# Nanobody mutations against the ribonuclease VapC

The surface this nanobody covers on VapC, a ribonuclease from Halobacteria, combines nonpolar helical side chains with two charged loops, one acidic and the other rich in lysine and arginine.

Target sequence: MKVFVDTNVFIASITEEPARGEIATELLNENYEFCTSILNLMEIRSVLTKKKRVEQEQVENILTDIYGRVDIYAPEISDQISAYSLQEDTLLYTLDCVLLALAEDVDATMVTFDGELLEHGAIEPAELIE

Starting nanobody (VHH): QVQLVESGGGLVQPGGSLRLSCVDSRSDDSAYFKNWYRQAPGKERELVAALLGTRYTNYADSVKGRFTISRDNAKNTVYLQMRDLKPEDTAVYYCNLEDVYEDDDGPWGQGTQVTVSS

The predicted pose of the binder on its target:
């Protein structure tokens, strides 16, 4: 089973959030085929470099670890076209629509904590843990 | 609501050590940077140390190698271990939580005084 990991799942694990952090970490240690997008990596970098609260070398190590474990995809024009259909029929933001389209394009199930995405075909991390 | 209580300050000789504590009574599931700041008389408040999770840190150059930020296994107390204290470390020390997603600083504690003097 291929699993497309949304940004907030990575962040919950990295930051060790009180409730979601353990769930996210447990999921990411499961034996799934994980993927995400280059846009998700850019978001992670943006969050982690905010006001220099984490030393730059540590930020780079975090991203390198993700890159080494998780397949990274970039959206194609076909994903943008598919996103128009989702956006017309839903209240999702354009970026969410592109990421859902990309996940479908690579035959992956999106995993997220985001309630709007959960209403549109994504699943919670807890659903993929024994 | 988040509540922060600092403790562990005091008077110490140069070269001495202190361990500051900040009790974090959060009940929400938000992600936070956990920070120690200090403010000496007549100076602006400055970042001393920051912690994300249990592993990811940054330190002010003036304290690097002497101070260590950490938290306990129960995740409700953040520590600042200060070693090789110098007179220029004299300040009120504050802990602070900063949401990783928001731009605004989170709540502040009332601070704990550290005085390094003979």
């Amino acid at each position: 089973m291929k699993v497309f990991v949304d940004t907030n799942v990575f962040i919950a694990s990295i930051t060790e959030e009180p409730a979601r952090g353990e769930i996210a970490t447990e999921l990411l240690n499961e034996n799934y085929e994980f993927c995400t997008s280059i846009l998700n990596l850019m978001e992670i970098r943006s969050v982690l470099t905010k006001k220099k609260r984490v030393e730059q070398e540590q930020v780079e190590n975090i991203l390198t670890d993700i890159y080494g474990r998780v397949d990274i995809y970039a959206p194609e024009i076909s994903d943008q076209i598919s996103a128009y259909s989702l956006q017309e029929d839903t209240l999702l933001y354009t970026l969410d629509c592109v990421l859902l389209a990309l996940a479908e394009d690579v035959d992956a199930t999106m995993v997220t904590f985001d309630g709007e995405l959960l209403e549109h075909g994504a699943i919670e991390p807890a659903e993929l843990i024994e | 609501q988040v509540q922060l209580v600092e403790s562990g300050g005091g008077l110490v000789q140069p070269g001495g050590s202190l361990r500051l504590s900040c009790v974090d009574s959060r009940s929400d599931d938000s992600a936070y940077f956990k920070n120690w700041y200090r403010q000496a008389p007549g100076k602006e408040r400055e970042l001393v140390a920051a912690l994300l999770g249990t592993r990811y840190t940054n330190y002010a150059d003036s304290v690097k190698g002497r101070f260590t930020i950490s938290r306990d296994n129960a995740k409700n107390t953040v520590y600042l271990q200060m070693r090789d204290l110098k007179p220029e470390d004299t300040a009120v020390y504050y802990c602070n939580l900063e949401d990783v997603y928001e731009d605004d600083d989170g709540p502040w504690g009332q601070g704990t005084q550290v005085t390094v003097s003979s």

Every structure and binding effect described here is computed, not measured. Numbering is sequential along each chain rather than following an antibody scheme. Each step mutates the running best, initially the starting nanobody, and is compared with it.

## Step 1: Glu98Gln and Glu102Asp

In the model, Glu98Gln with Glu102Asp makes the binder less sticky toward the target. In CDR3, Glu98 forms salt bridges with target Lys51 and Arg53, while neutral Gln98 only hydrogen-bonds to and rests against Arg53. Asp102 loses its predecessor's backbone hydrogen bond to target Lys50, although binder Asp103 gains a salt bridge there. Removing a charge beside the basic loop is a plausible cause, but the two mutations cannot be separated. Neither is kept.

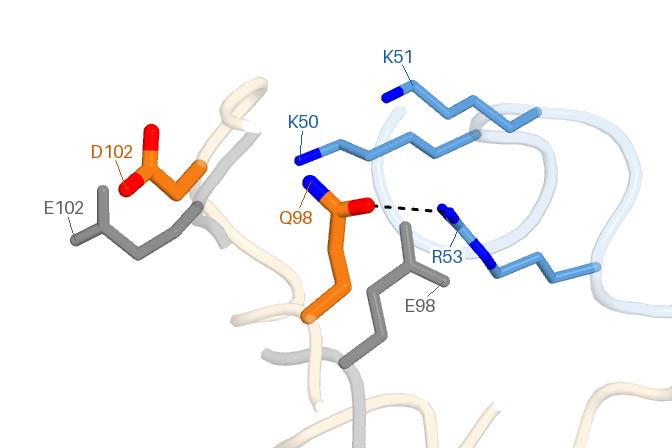
Glu98Gln and Glu102Asp beside target Lys50, Lys51 and Arg53, with old side chains gray, new ones orange and target residues blue. Here and below, any dashes link polar atoms that lie close in one sampled model; the text counts only contacts that most of the models share.

## Step 2: Tyr101Trp

The Tyr101Trp variant is a keeper, predicted to bind better. Tyr101 in CDR3 lies against the target's helical Ile11 and Val47. Tryptophan holds both and also reaches Thr7 and Asn8, which suggests that its larger ring system covers this patch more fully. This becomes the running best.

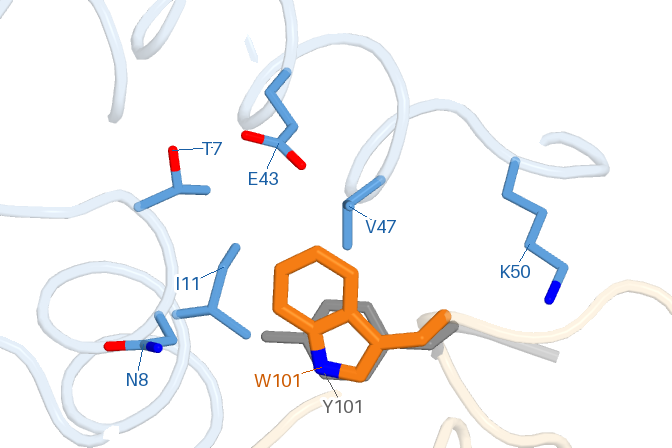
Tyr101Trp with target Thr7, Asn8, Ile11, Glu43, Val47 and Lys50.

## Step 3: Leu52Ala and Glu102Thr

Leu52Ala with Glu102Thr is expected to improve binding. Leu52 in CDR2 presses on target Thr15 and Val54, whereas alanine only grazes them and Ile14. Thr102 in CDR3 preserves the backbone hydrogen bond to target Lys50. Elsewhere, binder Phe33 and Tyr56 each lose a contact, so the contacts do not explain the gain. Both mutations enter the running best.

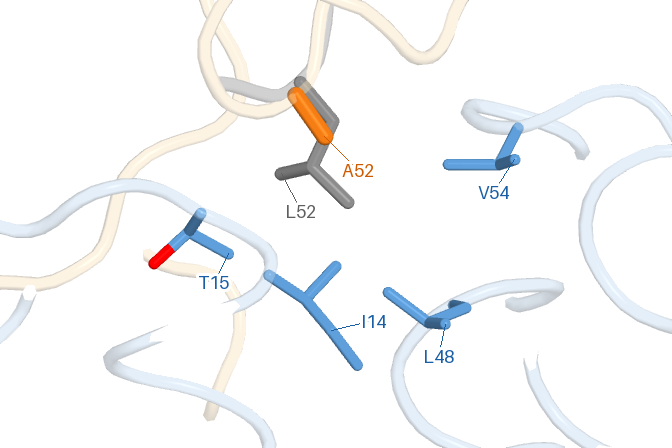
Leu52Ala with target Ile14, Thr15, Leu48 and Val54.

## Step 4: Asp29Phe and Tyr56Phe

Asp29Phe with Tyr56Phe leaves the modelled binder far less sticky. Asp29 in CDR1 brushes the target loop from Glu17 to Ala19, and Phe29 finds no stable partner. In CDR2, Phe56 retains tyrosine's packing on target Ile14, Val54 and Ile62 and adds Gln58. Binder Tyr37 and Leu47 lose their hold on target Arg53, but the modest changes at the mutated sites do not show which mutation is responsible. Both are discarded.

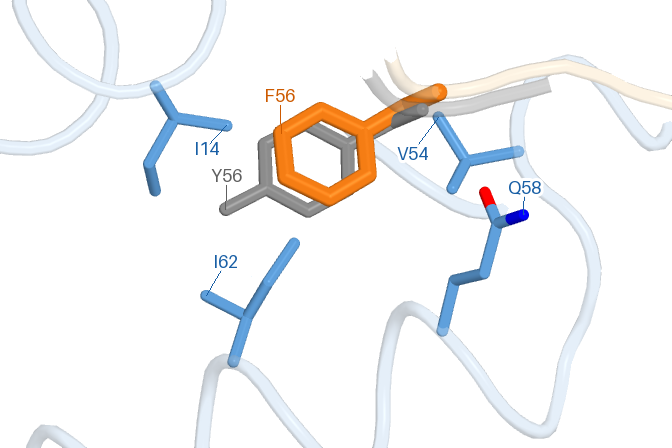
Tyr56Phe with target Ile14, Val54, Gln58 and Ile62.

## Step 5: Lys34Leu and Asp105Glu

The Lys34Leu and Asp105Glu variant is one to keep, with better predicted binding. Lys34 in CDR1 only skims target Thr15, and Leu34 makes no lasting contact. Neither residue at CDR3 position 105 engages the target steadily in this background.

Any benefit is therefore probably indirect. Binder Asp29 settles against target Arg20, and binder Asn58 gains a backbone hydrogen bond with Arg53, while Tyr37 loses its bond to that arginine. Backbone bonding to target Lys50 appears at binder Trp101 and disappears at Asp99 and Thr102. The running best takes both mutations.

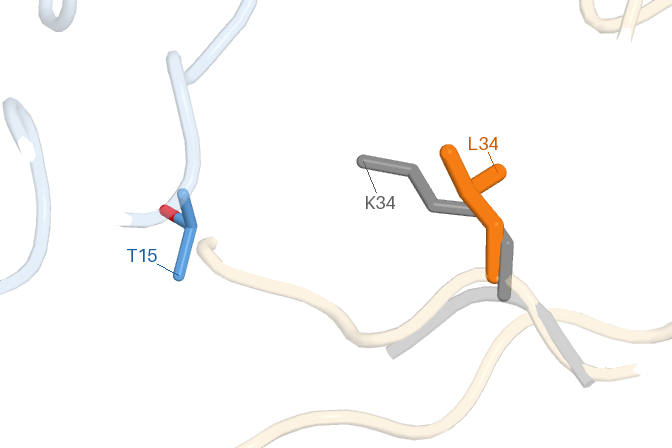
Lys34Leu near target Thr15.

## Step 6: Ala31Asp

Ala31Asp is expected to weaken binding sharply. Ala31 in CDR1 sits against target Thr15 and Glu17. Aspartate adds a hydrogen bond to Thr15 and contact with Ile11, but brings its negative charge close to Glu17. Repulsion probably outweighs the additions, and binder Asn58 also loses its backbone bond with target Arg53. Alanine stays.

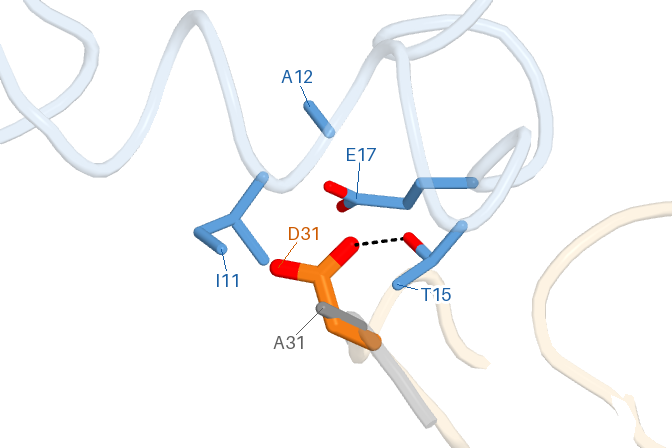
Ala31Asp with target Ile11, Ala12, Thr15 and Glu17.

## Step 7: Ala50Tyr and Thr57Asp

By prediction, Ala50Tyr with Thr57Asp makes the binder much less sticky. In CDR2, Tyr50 extends alanine's contact with target Arg53 to Lys52. Thr57 hydrogen-bonds to the backbone of target Glu55 and to Gln58, whereas Asp57 gives up these bonds and scarcely meets Gln58. Neighboring Asn58 loses its backbone bond with target Arg53 too. Either added bulk or the new charge could be disturbing this network, and the pair is dropped.

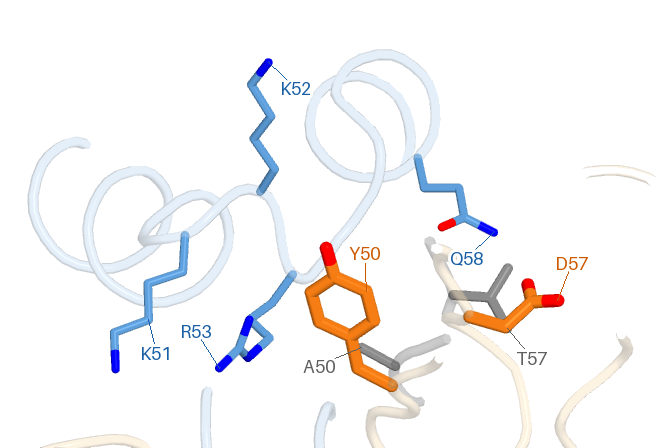
Thr57Asp and Ala50Tyr with target Lys51, Lys52, Arg53 and Gln58.

## Step 8: Phe33Glu

The Phe33Glu variant is a drop, predicted to bind far worse. Phe33 in CDR1 lies against target Leu48 and Arg53. The variant yields no reliable pose, so its contacts are unknown. A carboxylate might seem suited to arginine, but it probably cannot replace a ring that covers both leucine and the arginine's long side chain. Phenylalanine stays.

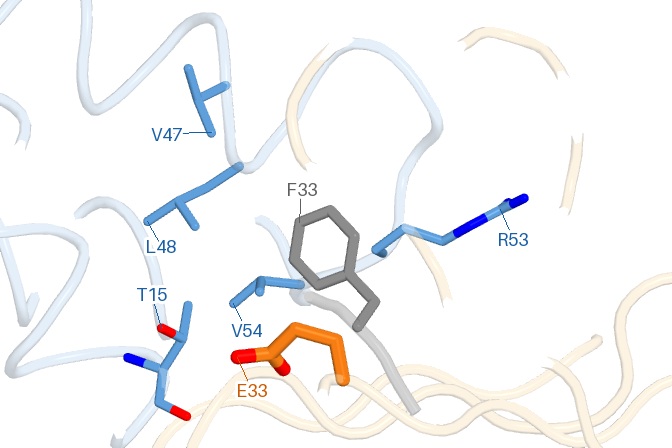
Phe33Glu laid onto the earlier design's pose, with target Thr15, Val47, Leu48, Arg53 and Val54.

## Step 9: Asp29Phe and Trp101Tyr

Asp29Phe with Trp101Tyr is expected to weaken binding. Phe29 loses aspartate's contact with target Arg20 and gains no steady replacement. Tyr101 holds target Asn8, Ile11 and Val47, but gives up Thr7, Glu43 and the backbone bond to Lys50. The pose shifts, pulling binder Ala31 away from target Thr15 and Glu17. The result agrees with step 2's preference for tryptophan, though Phe29 may contribute. Neither mutation is retained.

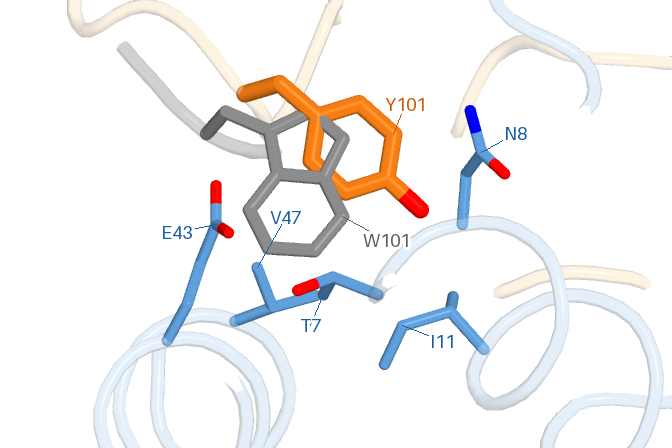
Trp101Tyr with target Thr7, Asn8, Ile11, Glu43 and Val47, the old binder laid onto the new pose.

## Step 10: Ala52Ser and Asn58Tyr

In the prediction, Ala52Ser with Asn58Tyr renders the binder far less sticky. Asn58 in CDR2 hydrogen-bonds to the backbones of target Lys52 and Arg53 and lies along Arg53, Val54 and Glu55. Tyr58 only rests on Lys52. The pose shifts, with binder Ser52 bonding to target Arg53 where alanine had lightly met Ile14, Thr15 and Val54. That bond apparently cannot make up for the lost network. The running best is unchanged.

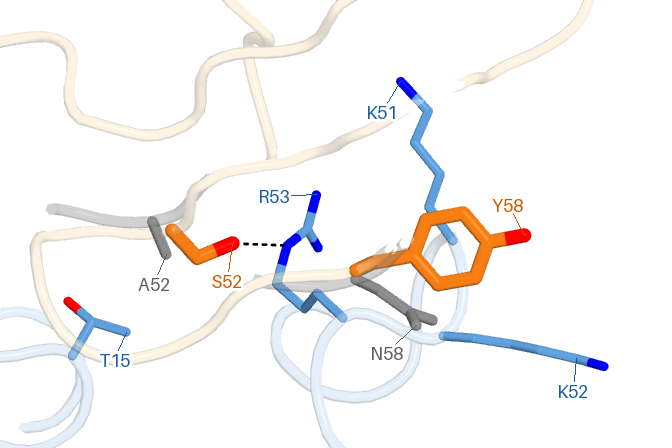
Asn58Tyr and Ala52Ser with target Thr15, Lys51, Lys52 and Arg53, the old binder laid onto the new pose.

## Step 11: Tyr56Met

The Tyr56Met variant is one to discard, with much worse computed binding. Tyr56 spans target Ile14, Val54 and Ile62. Methionine keeps the last two and touches Gln58 but loses Ile14, and binder Asn58 loses its backbone bond with target Arg53. Nonpolar character alone seems insufficient here, and the shape of tyrosine probably matters.

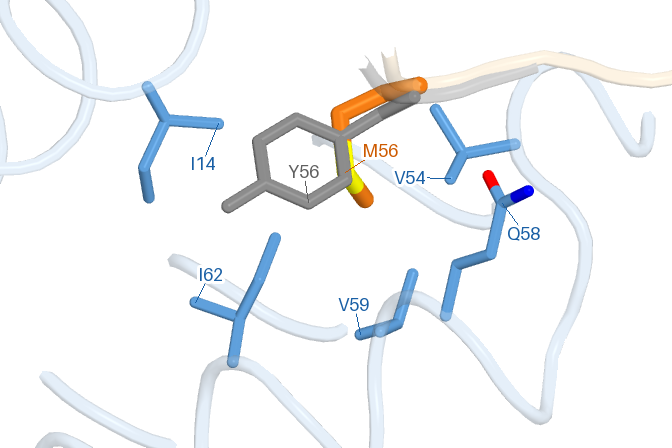
Tyr56Met with target Ile14, Val54, Gln58, Val59 and Ile62.

## Step 12: Ala50Trp and Ala52Ser

Ala50Trp with Ala52Ser is expected to weaken binding greatly. Trp50 meets only target Arg53, as alanine does, and Ser52 just brushes Thr15. Binder Arg55 gains a salt bridge with target Glu16, but binder Thr57 loses its backbone bonds to Glu55 and Gln58, and Phe33 leaves target Leu48. The large ring may be displacing its neighbors, although serine's share is unknown. Both alanines stay.

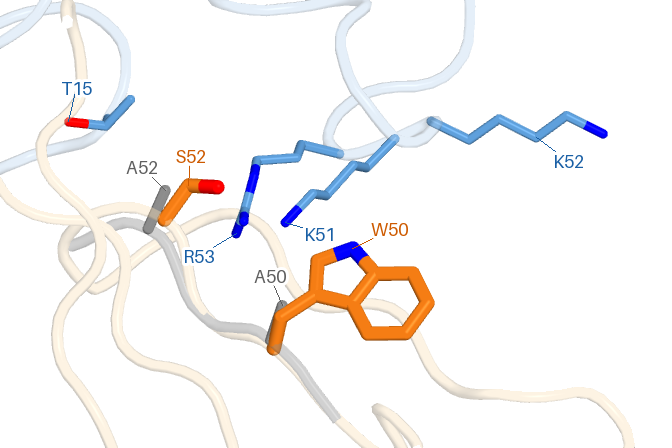
Ala50Trp and Ala52Ser with target Thr15, Lys51, Lys52 and Arg53, the old binder laid onto the new pose.

## Step 13: Tyr56Lys and Asn58Arg

Tyr56Lys with Asn58Arg makes the binder far less sticky in the calculation. No dependable pose emerges, so the new contacts cannot be read. Lysine replaces a ring on the target's nonpolar Ile14, Val54 and Ile62, while arginine replaces a hydrogen-bonding amide beside its positive Lys52 and Arg53. Either mismatch could be costly, and neither mutation is kept.

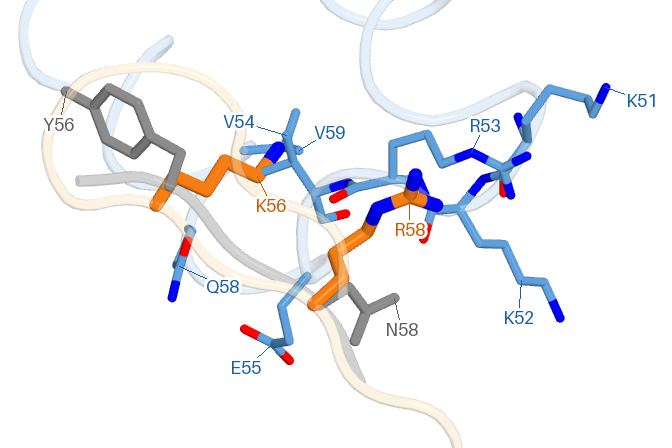
Tyr56Lys and Asn58Arg laid onto the earlier design's pose, with target Lys51 through Glu55, Gln58 and Val59.

## Step 14: Thr54Ser

The Thr54Ser variant shows essentially no gain and no loss in predicted binding. In CDR2, serine preserves threonine's backbone and side-chain hydrogen bonds to target Glu16 but no longer packs against it, suggesting that the methyl group is dispensable. Binder Asn58 also loses its backbone bond with target Arg53, so that loss alone is unlikely to explain the earlier large declines. The running best keeps threonine.

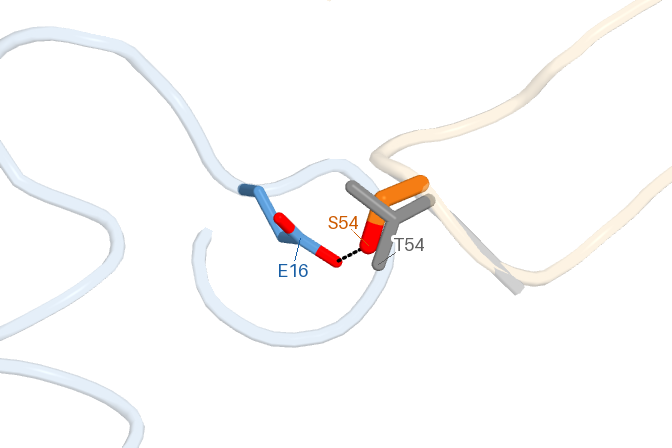
Thr54Ser beside target Glu16.

## Step 15: Ala50Leu and Asn58Gln

Ala50Leu with Asn58Gln is expected to weaken binding substantially. Leu50 adds target Val54 to alanine's contact with Arg53. Gln58 still bonds to the backbones of target Lys52 and Arg53, but loses Val54 and asparagine's backbone-to-backbone bond. In CDR3, Glu98 loses its salt bridge with target Lys51 and Val100 its backbone bond to Lys50. Two longer side chains may fit the basic loop less snugly. Both are dropped.

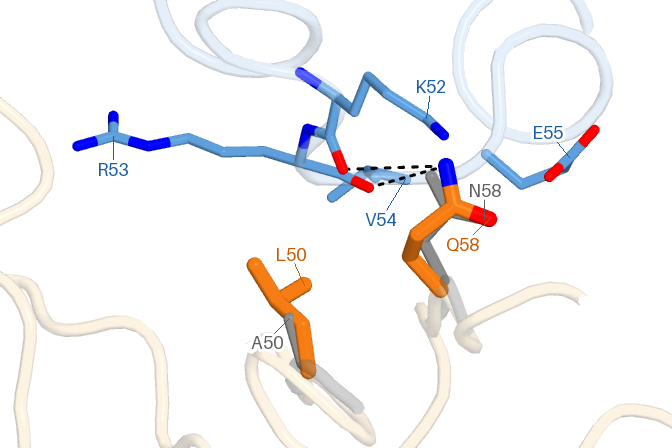
Asn58Gln and Ala50Leu with target Lys52, Arg53, Val54 and Glu55.

## Step 16: Asp29Asn and Tyr56Arg

With Asp29Asn and Tyr56Arg, the modelled binder becomes much less sticky. Asn29 only skims the target from Glu17 to Arg20, where aspartate rests on Arg20. Arg56 bonds to the backbone of target Ile14 and contacts Ile14 and Ile62, but loses Val54. Binder Asn58, Asn73 and Trp101 each lose a hydrogen bond. A charge on the nonpolar patch is a likely liability, though neutralizing position 29 may also count. Neither is carried forward.

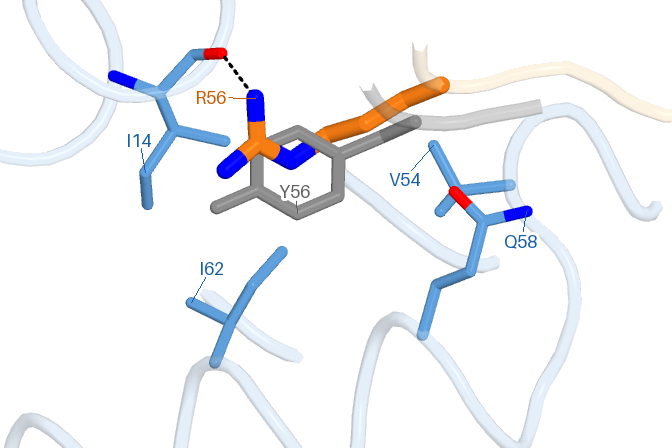
Tyr56Arg with target Ile14, Val54, Gln58 and Ile62.

## What the predictions favor against VapC

The best design overall comes from step 5 and carries Lys34Leu, Leu52Ala, Tyr101Trp, Glu102Thr and Asp105Glu. It is predicted to bind far better than the start, with a confidently modelled interface.

Final nanobody: QVQLVESGGGLVQPGGSLRLSCVDSRSDDSAYFLNWYRQAPGKERELVAALAGTRYTNYADSVKGRFTISRDNAKNTVYLQMRDLKPEDTAVYYCNLEDVWTDDEGPWGQGTQVTVSS

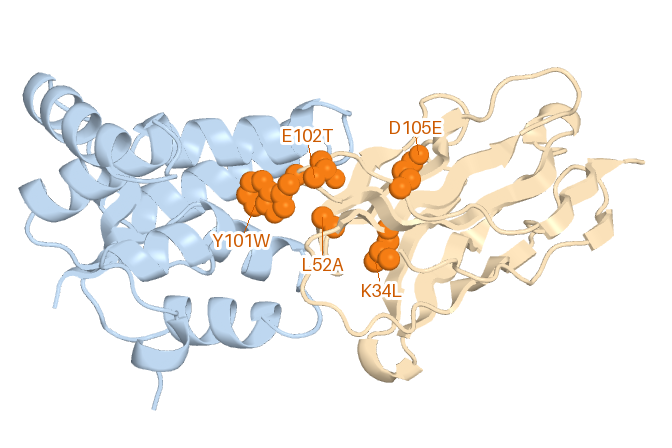
The final complex, with the target pale blue, the binder pale orange and side chains that differ from the start shown as orange spheres.

The predictions favor three aromatic anchors, each supported by a single mutation. Binder Trp101 covers the target patch around Ile11 and Val47, Phe33 lies on Leu48 and Arg53, and Tyr56 spans Ile14, Val54 and Ile62.

Along the target's basic loop, they favor acidic Glu98 facing Lys51 and Arg53, compact Thr57 and Asn58 making backbone hydrogen bonds, and small residues at binder positions 50 and 52. These preferences are less certain because they come from paired mutations, as does the preference for Asp29 near target Arg20. At the acidic loop, they favor alanine at binder position 31 and accept either threonine or serine at 54 to bond with target Glu16.

The changes to avoid are a negative charge beside target Glu17, charged or flexible replacements for the aromatic anchors, and probably extra bulk at binder positions 50 and 58.